User: The target is the addiction module antitoxin from Pseudomonadota: MPELEWSPKARAELLALIEYIADENPDAAQHLKDDIEVKAAKLPEHPKLYREGRVAGTREMIVTANYIVVYKETDAAVRILNVIHAAMQWPPV

The starting nanobody, numbered sequentially along its chain, is: QVQLAESGGGLVQPGGSLRLSCSASGGFSYILVVGWYRQAPGKQRELVASIAFYLGGATNYADSVKGRFTISRDNVEKRVYLEMNNLKPEDTAVYYCNASRLDDSYWGQGTQVTVSS

Co-folded model of the target and the binder:
Amino acid sequence: MPELEWSPKARAELLALIEYIADENPDAAQHLKDDIEVKAAKLPEHPKLYREGRVAGTREMIVTANYIVVYKETDAAVRILNVIHAAMQWPPV
Amino acid sequence: QVQLAESGGGLVQPGGSLRLSCSASGGFSYILVVGWYRQAPGKQRELVASIAFYLGGATNYADSVKGRFTISRDNVEKRVYLEMNNLKPEDTAVYYCNASRLDDSYWGQGTQVTVSS
């Protein structure tokens, strides 16, 4: 089975987002975290589920109206690259 | 409901400077990102600059304004600013503040910036 991998950068971005929300609303933070993890867990079996992203070789999973998860398919895995807000720059310079 | 108010627009000569300000009723609670957008007559609204309220205050700028514009926030005054230096005629537009959460966002009414000799 293909593996799901999280880059260190994507882990850090997810943690920062969840901690920010949890400071004000722990339940909303938990629901968002669970939703992202459930959606990401489907990617190894359906790596082309979401349309191609702004960077060649990547795809963008819509999580909320304002947040996306950037990922790519490798021979052995699906790799999560970033968790970003649509108004922030992607790809990073 | 969050209501946003922009201020600081006006008429300025090329090479001049303006500072836009955005405030939110009740402050910026639950806001993740604030962005400044602009719309010139007959054009689509475009992102000019944005600042994240997490990630150490990471910022983003459109290529056309890099080095001339600076976005910042003031937690004490509960405002977000856009410092605009070396203004050019092509910067003429209505500027809008947008404050966004996970699934929704709020827009101000806009403030006019006109750069003309």
């Amino acid at each position: 089975m293909p593996e799901l991998e999280w880059s260190p950068k994507a882990r850090a971005e997810l943690l920062a987002l969840i901690e920010y929300i949890a400071d004000e609303n722990p339940d909303a933070a938990q629901h968002l975290k669970d939703d992202i993890e459930v959606k990401a867990a489907k990617l190894p079996e359906h790596p082309k589920l979401y349309r191609e992203g702004r960077v060649a070789g990547t795809r963008e999973m819509i999580v909320t109206a304002n947040y996306i998860v950037v990922y790519k398919e490798t021979d052995a895995a699906v790799r999560i690259l970033n968790v970003i807000h649509a108004a922030m720059q992607w790809p990073p310079v | 409901q969050v209501q946003l108010a922009e201020s600081g627009g006006g008429l300025v000569q090329p090479g001049g400077s303006l500072r836009l300000s955005c405030s939110a009723s009740g402050g910026f609670s639950y806001i993740l990102v604030v962005g400044w957008y602009r719309q010139a007559p007959g054009k689509q609204r475009e992102l000019v600059a944005s600042i994240a309220f997490y990630l150490g205050g990471a910022t983003n700028y459109a290529d056309s304004v890099k080095g001339r514009f600076t976005i910042s926030r003031d937690n004490v005054e509960k405002r977000v600013y856009l410092e605009m230096n070396n203004l050019k005629p092509e910067d003429t537009a209505v500027y809008y503040c947008n404050a966004s959460r996970l699934d929704d966002s709020y827009w101000g009414q806009g403030t006019q910036v006109t750069v003309s000799s």

Reply: All structures here are computed, so every effect on binding is a prediction rather than a measurement.

User: Summarise what V33A in the binder does to binding.

Reply: It reduces predicted binding. V33, in CDR1, rests against the target's H85 and M88, which alanine scarcely reaches. The binder's S50 also loses its hydrogen bond to the target's A87 backbone, although binder S29 gains one to target E24. In this setting, valine probably fills a space that alanine leaves open.

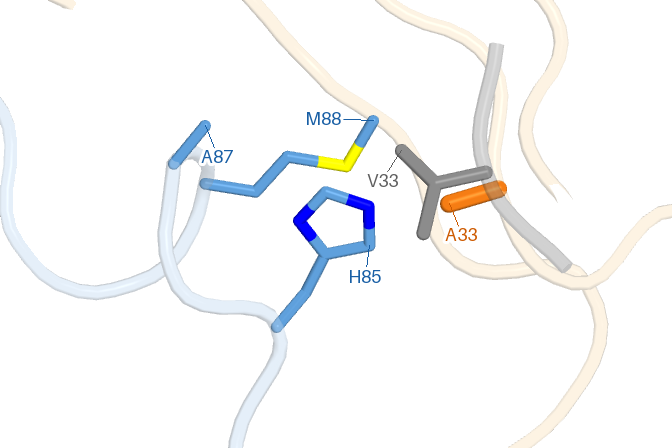
V33A beside the target's H85, A87 and M88, with the old side chain gray, the new one orange and target residues blue. In every panel, a dashed line is a polar contact in that particular model; only those that persist from model to model count as bonds in the text.

User: Claim: the Y30G variant and the running best bind about equally. True or false?

Reply: False; the variant is predicted to bind better and becomes the running best. Y30, in CDR1, leans on the target's E24, whereas glycine hydrogen-bonds to E24 through its backbone. Glycine's flexibility may let the loop settle into that bond, outweighing a lost contact between binder D103 and target T64.

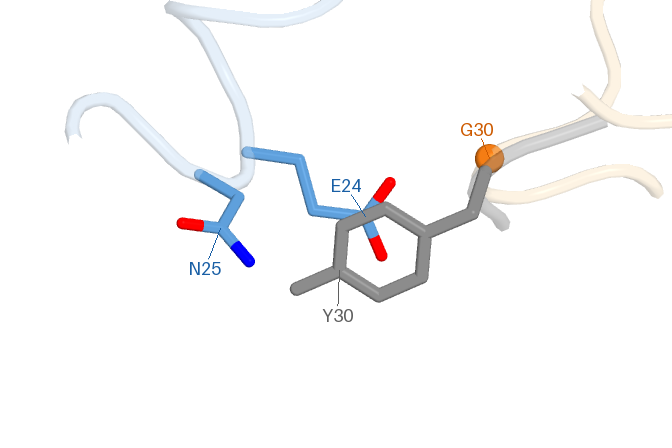
Y30G with the target's E24 and N25.

User: Should G30D+S50P+S100K bind worse than the running best?

Reply: Yes, far worse in the prediction, with no reliable bound arrangement emerging. All three original residues make hydrogen bonds: G30 to the target's E24, S50 in CDR2 to its A87 backbone, and S100 in CDR3 to its H85. Aspartate could repel E24, proline lacks serine's hydroxyl and lysine may be too long, but the individual effects cannot be separated.

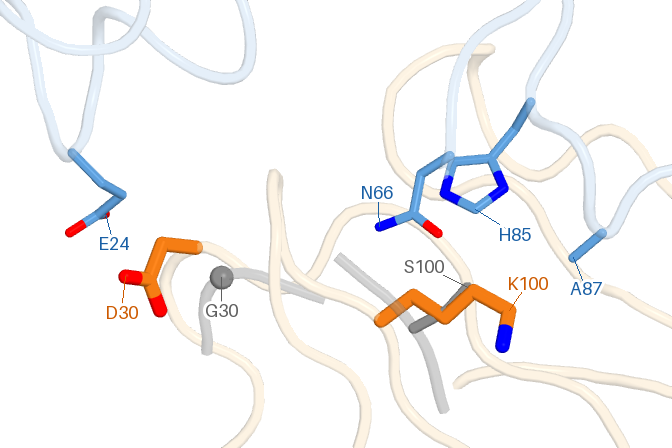
S100K and G30D with the target's E24, N66, H85 and A87.

User: Would D104N be preferred over the running best for engaging the target?

Reply: No; neither is predicted to bind better, so D104 stays. This CDR3 residue hydrogen-bonds to the target's N66 through its backbone, and asparagine does the same. The negative charge appears to matter little.

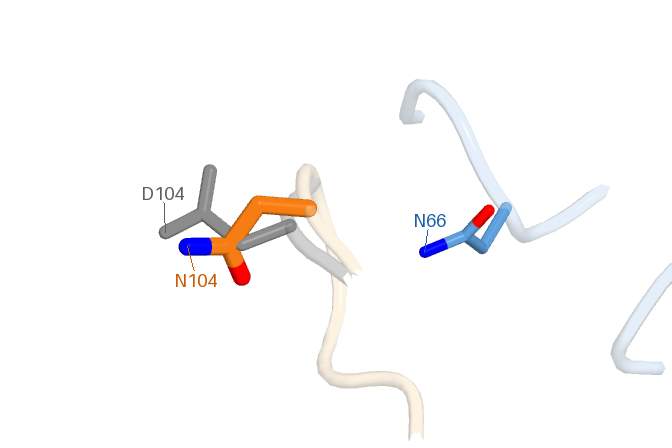
D104N with the target's N66.

User: Is the L55H variant predicted to bind more strongly?

Reply: No, it appears to bind more weakly. L55, in CDR2, touches the target's E13, and histidine extends that contact to A12 and A16. Elsewhere, binder N60 picks up target Q89, but the binder's L47, N60 and A62 all lose the target's W90. The gain along the helix may come at the expense of the framework's fit.

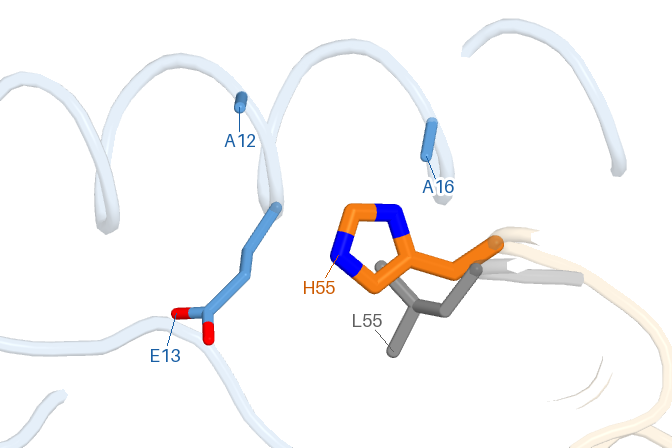
L55H with the target's A12, E13 and A16.

User: How does Y54F stack up against the running best?

Reply: It falls behind in predicted binding. Y54, in CDR2, lies against the target's A16, L17, Y20 and Y67, and hydrogen-bonds to Y67. Phenylalanine keeps the packing but has no hydroxyl to make that bond, a likely part of the cost. Binder L55 and N60 also lose touch with target E13 and W90, respectively.

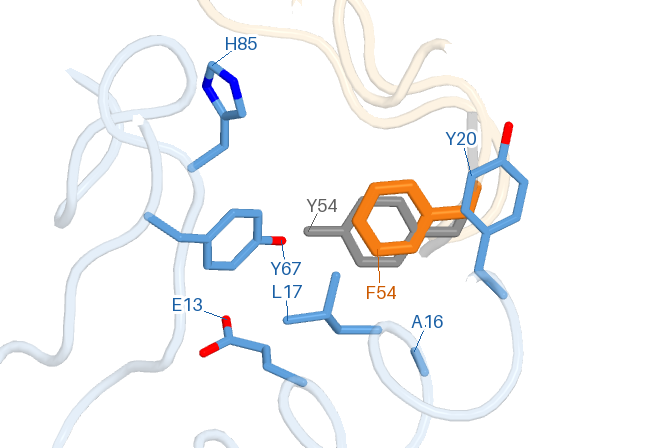
Y54F among the target's E13, A16, L17, Y20, Y67 and H85.

User: What is the consequence of S29T for binding?

Reply: Predicted binding is essentially unaltered, and S29 is kept. Serine and threonine both just graze the target's E24 from CDR1, so the extra methyl group seems to have little to act on. Binder N60 loses contact with target W90 at no evident cost.

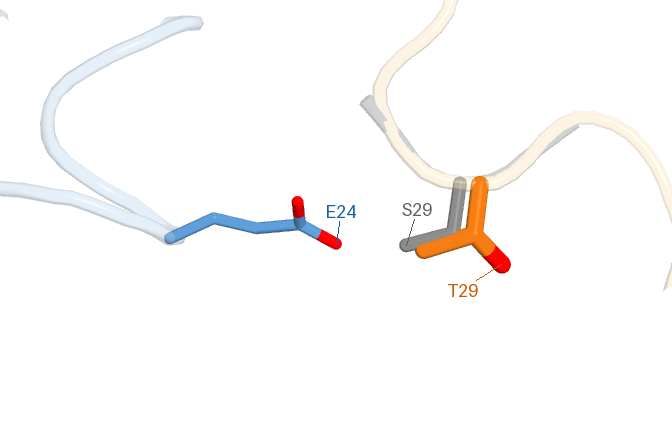
S29T with the target's E24.

User: True or false: L32Q+Y54F+S100Y binds about as well as the running best.

Reply: False; it is predicted to bind far worse, and no dependable complex is modelled. The binder's L32, in CDR1, normally sits against the target's L17, Y20 and Y67, a hydrophobic patch that probably suits polar glutamine poorly. Y54F is already unfavorable alone, and S100Y puts a bulky ring where serine bonds to target H85. Any of these could contribute.

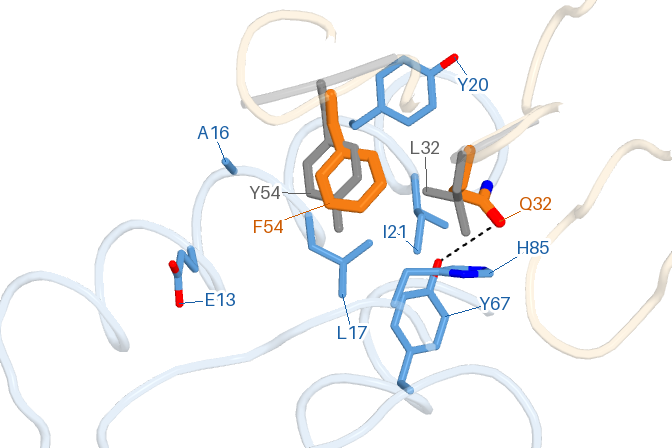
Y54F and L32Q with target residues including L17, Y20, I21 and Y67.

User: Should we expect I31Y to bind worse than the running best?

Reply: No, the prediction is about the same, and I31 remains. This CDR1 position hydrogen-bonds to the target's Y20 through its backbone with either residue. That presumably explains why such a different side chain is tolerated.

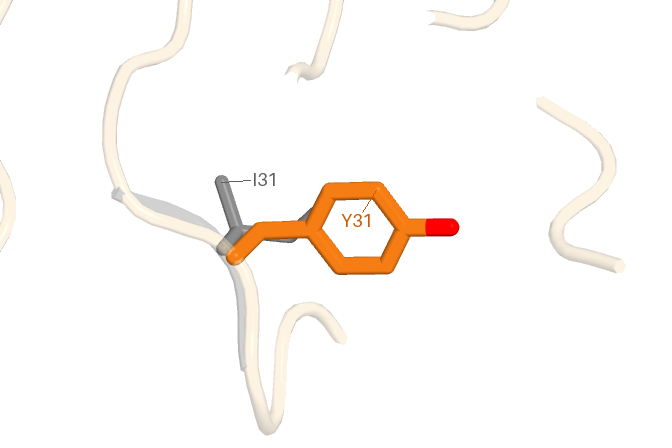
I31Y, with no target residue close enough to be drawn.

User: Would G30A+I51M+R101S be the better choice for engaging the target?

Reply: No, the running best is predicted to bind far better. Alanine at 30 loses the backbone bond to the target's E24. Position 51, in CDR2, still only skims target M88, and position 101, in CDR3, keeps its backbone bond to target N66. Binder L47 also comes away from target A87 and W90. Losing glycine is a plausible cause, but no mutation here is isolated.

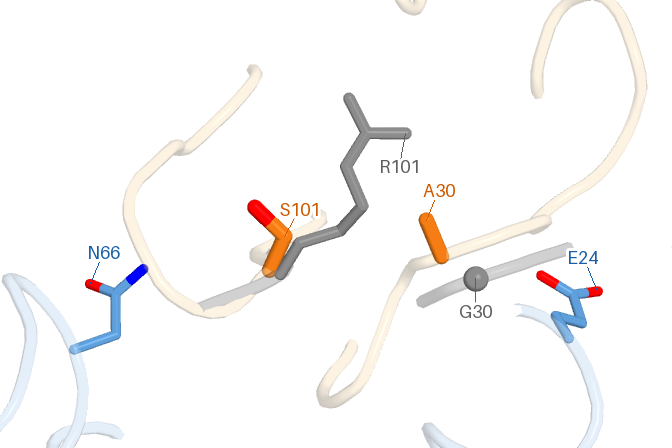
R101S and G30A with the target's E24 and N66.

User: Does the prediction have V33L binding more strongly?

Reply: No, more weakly. Leucine contacts the target's H85 and M88 just as valine does, but binder S50 loses its bond to the A87 backbone, and binder N60 and A62 lose target W90. Since alanine also breaks that S50 bond, valine seems to be the size that suits these surroundings.

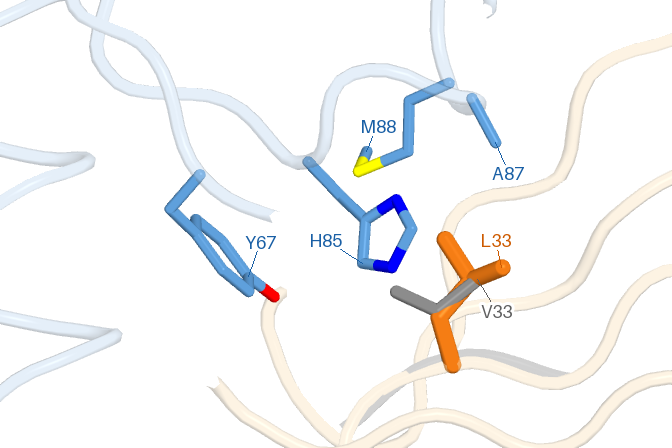
V33L with the target's Y67, H85, A87 and M88.

User: Where does S105N stand against the running best?

Reply: It is ahead in predicted binding and is carried forward alongside Y30G. S105, in CDR3, has no consistent contact with the target, while asparagine hydrogen-bonds to the target's N66. The longer amide side chain probably bridges a gap that serine cannot, reinforcing the backbone bonds CDR3 already makes there.

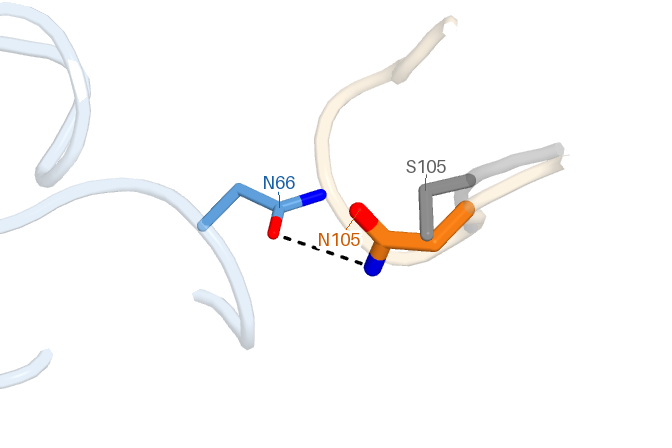
S105N with the target's N66.

User: Sum up the effect of Y54W on binding.

Reply: Predicted binding drops sharply. Tryptophan keeps tyrosine's contacts, including the hydrogen bond to the target's Y67, and adds target E13. However, binder V33 loses target M88, binder L55 loses E13, and binder N60 loses a bond to the target's A87 backbone. With these neighbors, the larger ring may push the binder out of position.

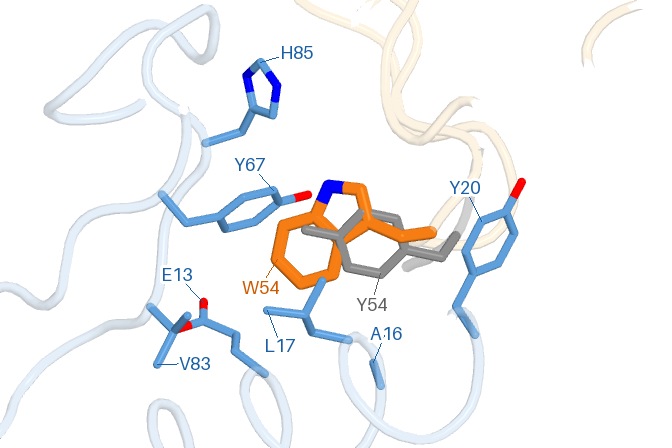
Y54W among target residues including E13, A16, L17, Y20 and Y67.

User: Claim: L102S and the running best bind about equally. Is that true?

Reply: True, they are about equal in the prediction, so L102 stays. This CDR3 leucine touches the target's I21, L32, T64 and Y67. Serine gives up I21 and L32 but preserves the backbone bonds to target T64 and N66, while the binder's own L32 moves into contact with I21. The backbone seems to matter more here than the side chain.

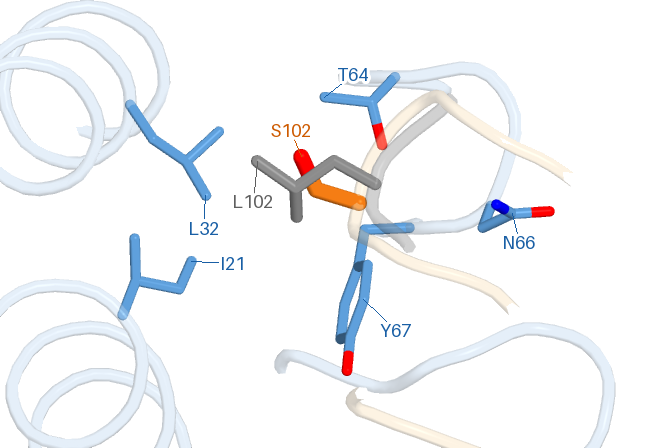
L102S with the target's I21, L32, T64, N66 and Y67.

User: Is V33A+Y54W+G57N expected to bind worse than the running best?

Reply: No, it should bind better, and it becomes the running best. W54 keeps the bond to the target's Y67 and now reaches I84 as well as E13, while A33 only brushes target Y67, H85 and M88. The binder's L47 and S50 shift from target A87 to M88, with S50 bonding to its backbone.

V33A and Y54W are each unfavorable alone, so the smaller residue may make room for the larger ring. Position 57, in CDR2, has no lasting target contact before or after, but G57N could shape the loop, so the credit belongs to the combination.

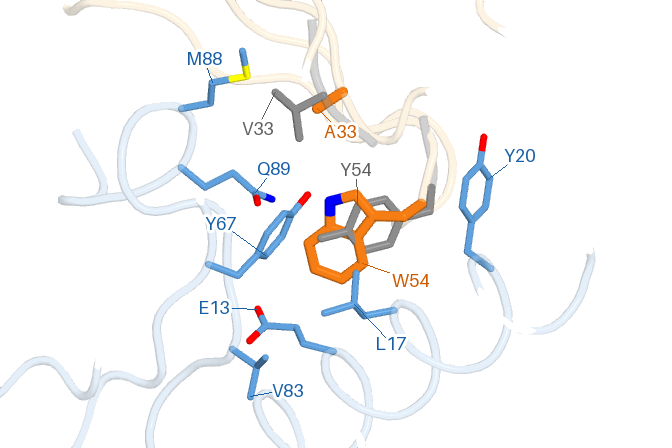
Y54W and V33A with target residues including L17, Y20, Y67, V83 and M88.

User: Would G35N be preferred over the running best?

Reply: No, the running best binds far better in the prediction. G35, in CDR1, sits just within reach of the target's M88, whereas asparagine lightly touches H85. Binder S50 loses its bond and packing with M88, and binder W54 loses target I84, despite new contacts from binder N60 to target M88 and Q89. Glycine probably leaves space that M88 needs.

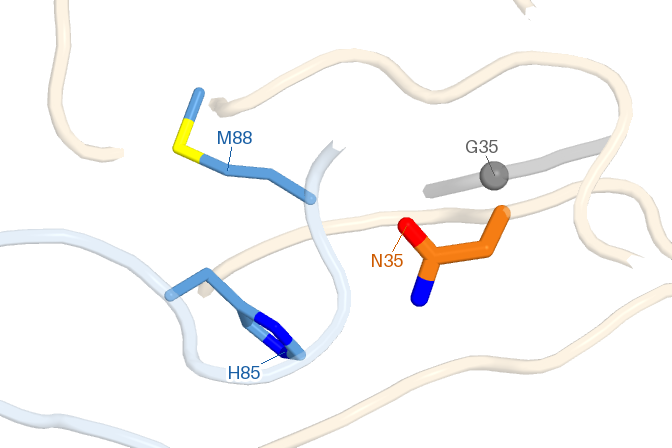
G35N with the target's H85 and M88.

User: Is L32V+S50Y+N98S predicted to bind more strongly?

Reply: No, it appears far weaker, with no convincing placement on the target. Valine shortens the side chain facing the target's L17, Y20 and Y67. The binder's S50 and CDR3 residue N98 both contact target M88, so tyrosine could crowd it while serine offers it less surface. Which mutation matters most is unresolved.

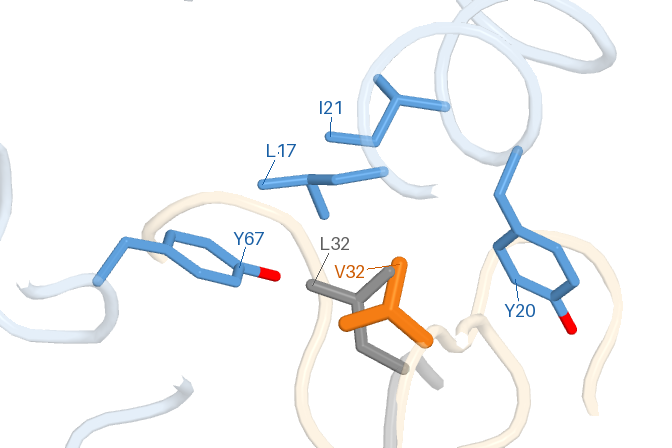
L32V with the target's L17, Y20, I21 and Y67.

User: Which design comes out best overall?

Reply: The one carrying Y30G+V33A+Y54W+G57N+S105N, which is predicted to bind far better than the start and has a confidently modelled interface. Its sequence is: QVQLAESGGGLVQPGGSLRLSCSASGGFSGILAVGWYRQAPGKQRELVASIAFWLGNATNYADSVKGRFTISRDNVEKRVYLEMNNLKPEDTAVYYCNASRLDDNYWGQGTQVTVSS

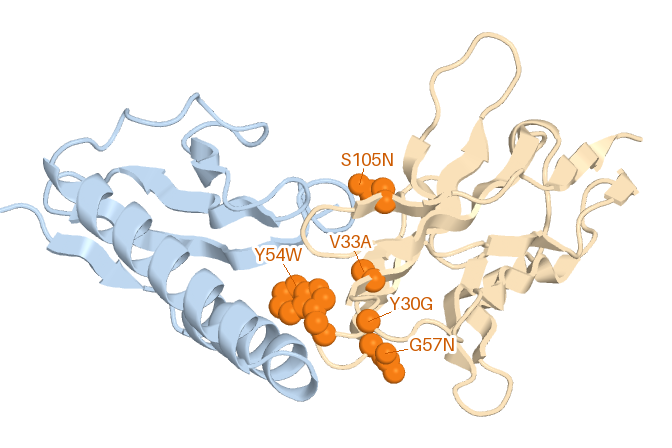
The whole final complex, with the target pale blue, the binder pale orange and side chains that differ from the start as orange spheres.

User: What does this target want from a binder?

Reply: The predictions favor covering the target's L17, Y20 and Y67 with hydrophobic side chains: leucine at binder position 32, phenylalanine at 53, and an aromatic at 54 that can hydrogen-bond to Y67. Tryptophan is favored there only in company with A33 and N57; otherwise tyrosine at 54 and valine at 33 do better.

Around the target's M88, they favor keeping the binder's G35 and S50 small, with L47 and N98 alongside, and S100 bonding to target H85. At the target's T64 to N66 loop, CDR3 holds on largely through its backbone, helped by asparagine at 105. Glycine is favored at binder position 30, although its bond to target E24 is not evident in the final model. Binder positions 29, 31, 102 and 104 tolerate the substitutions tried.

The predictions argue against removing the hydrogen-bonding group at 54, placing histidine at 55, adding bulk at 33 or 35 near M88, and changing several interface residues at once without regard to how they fit together.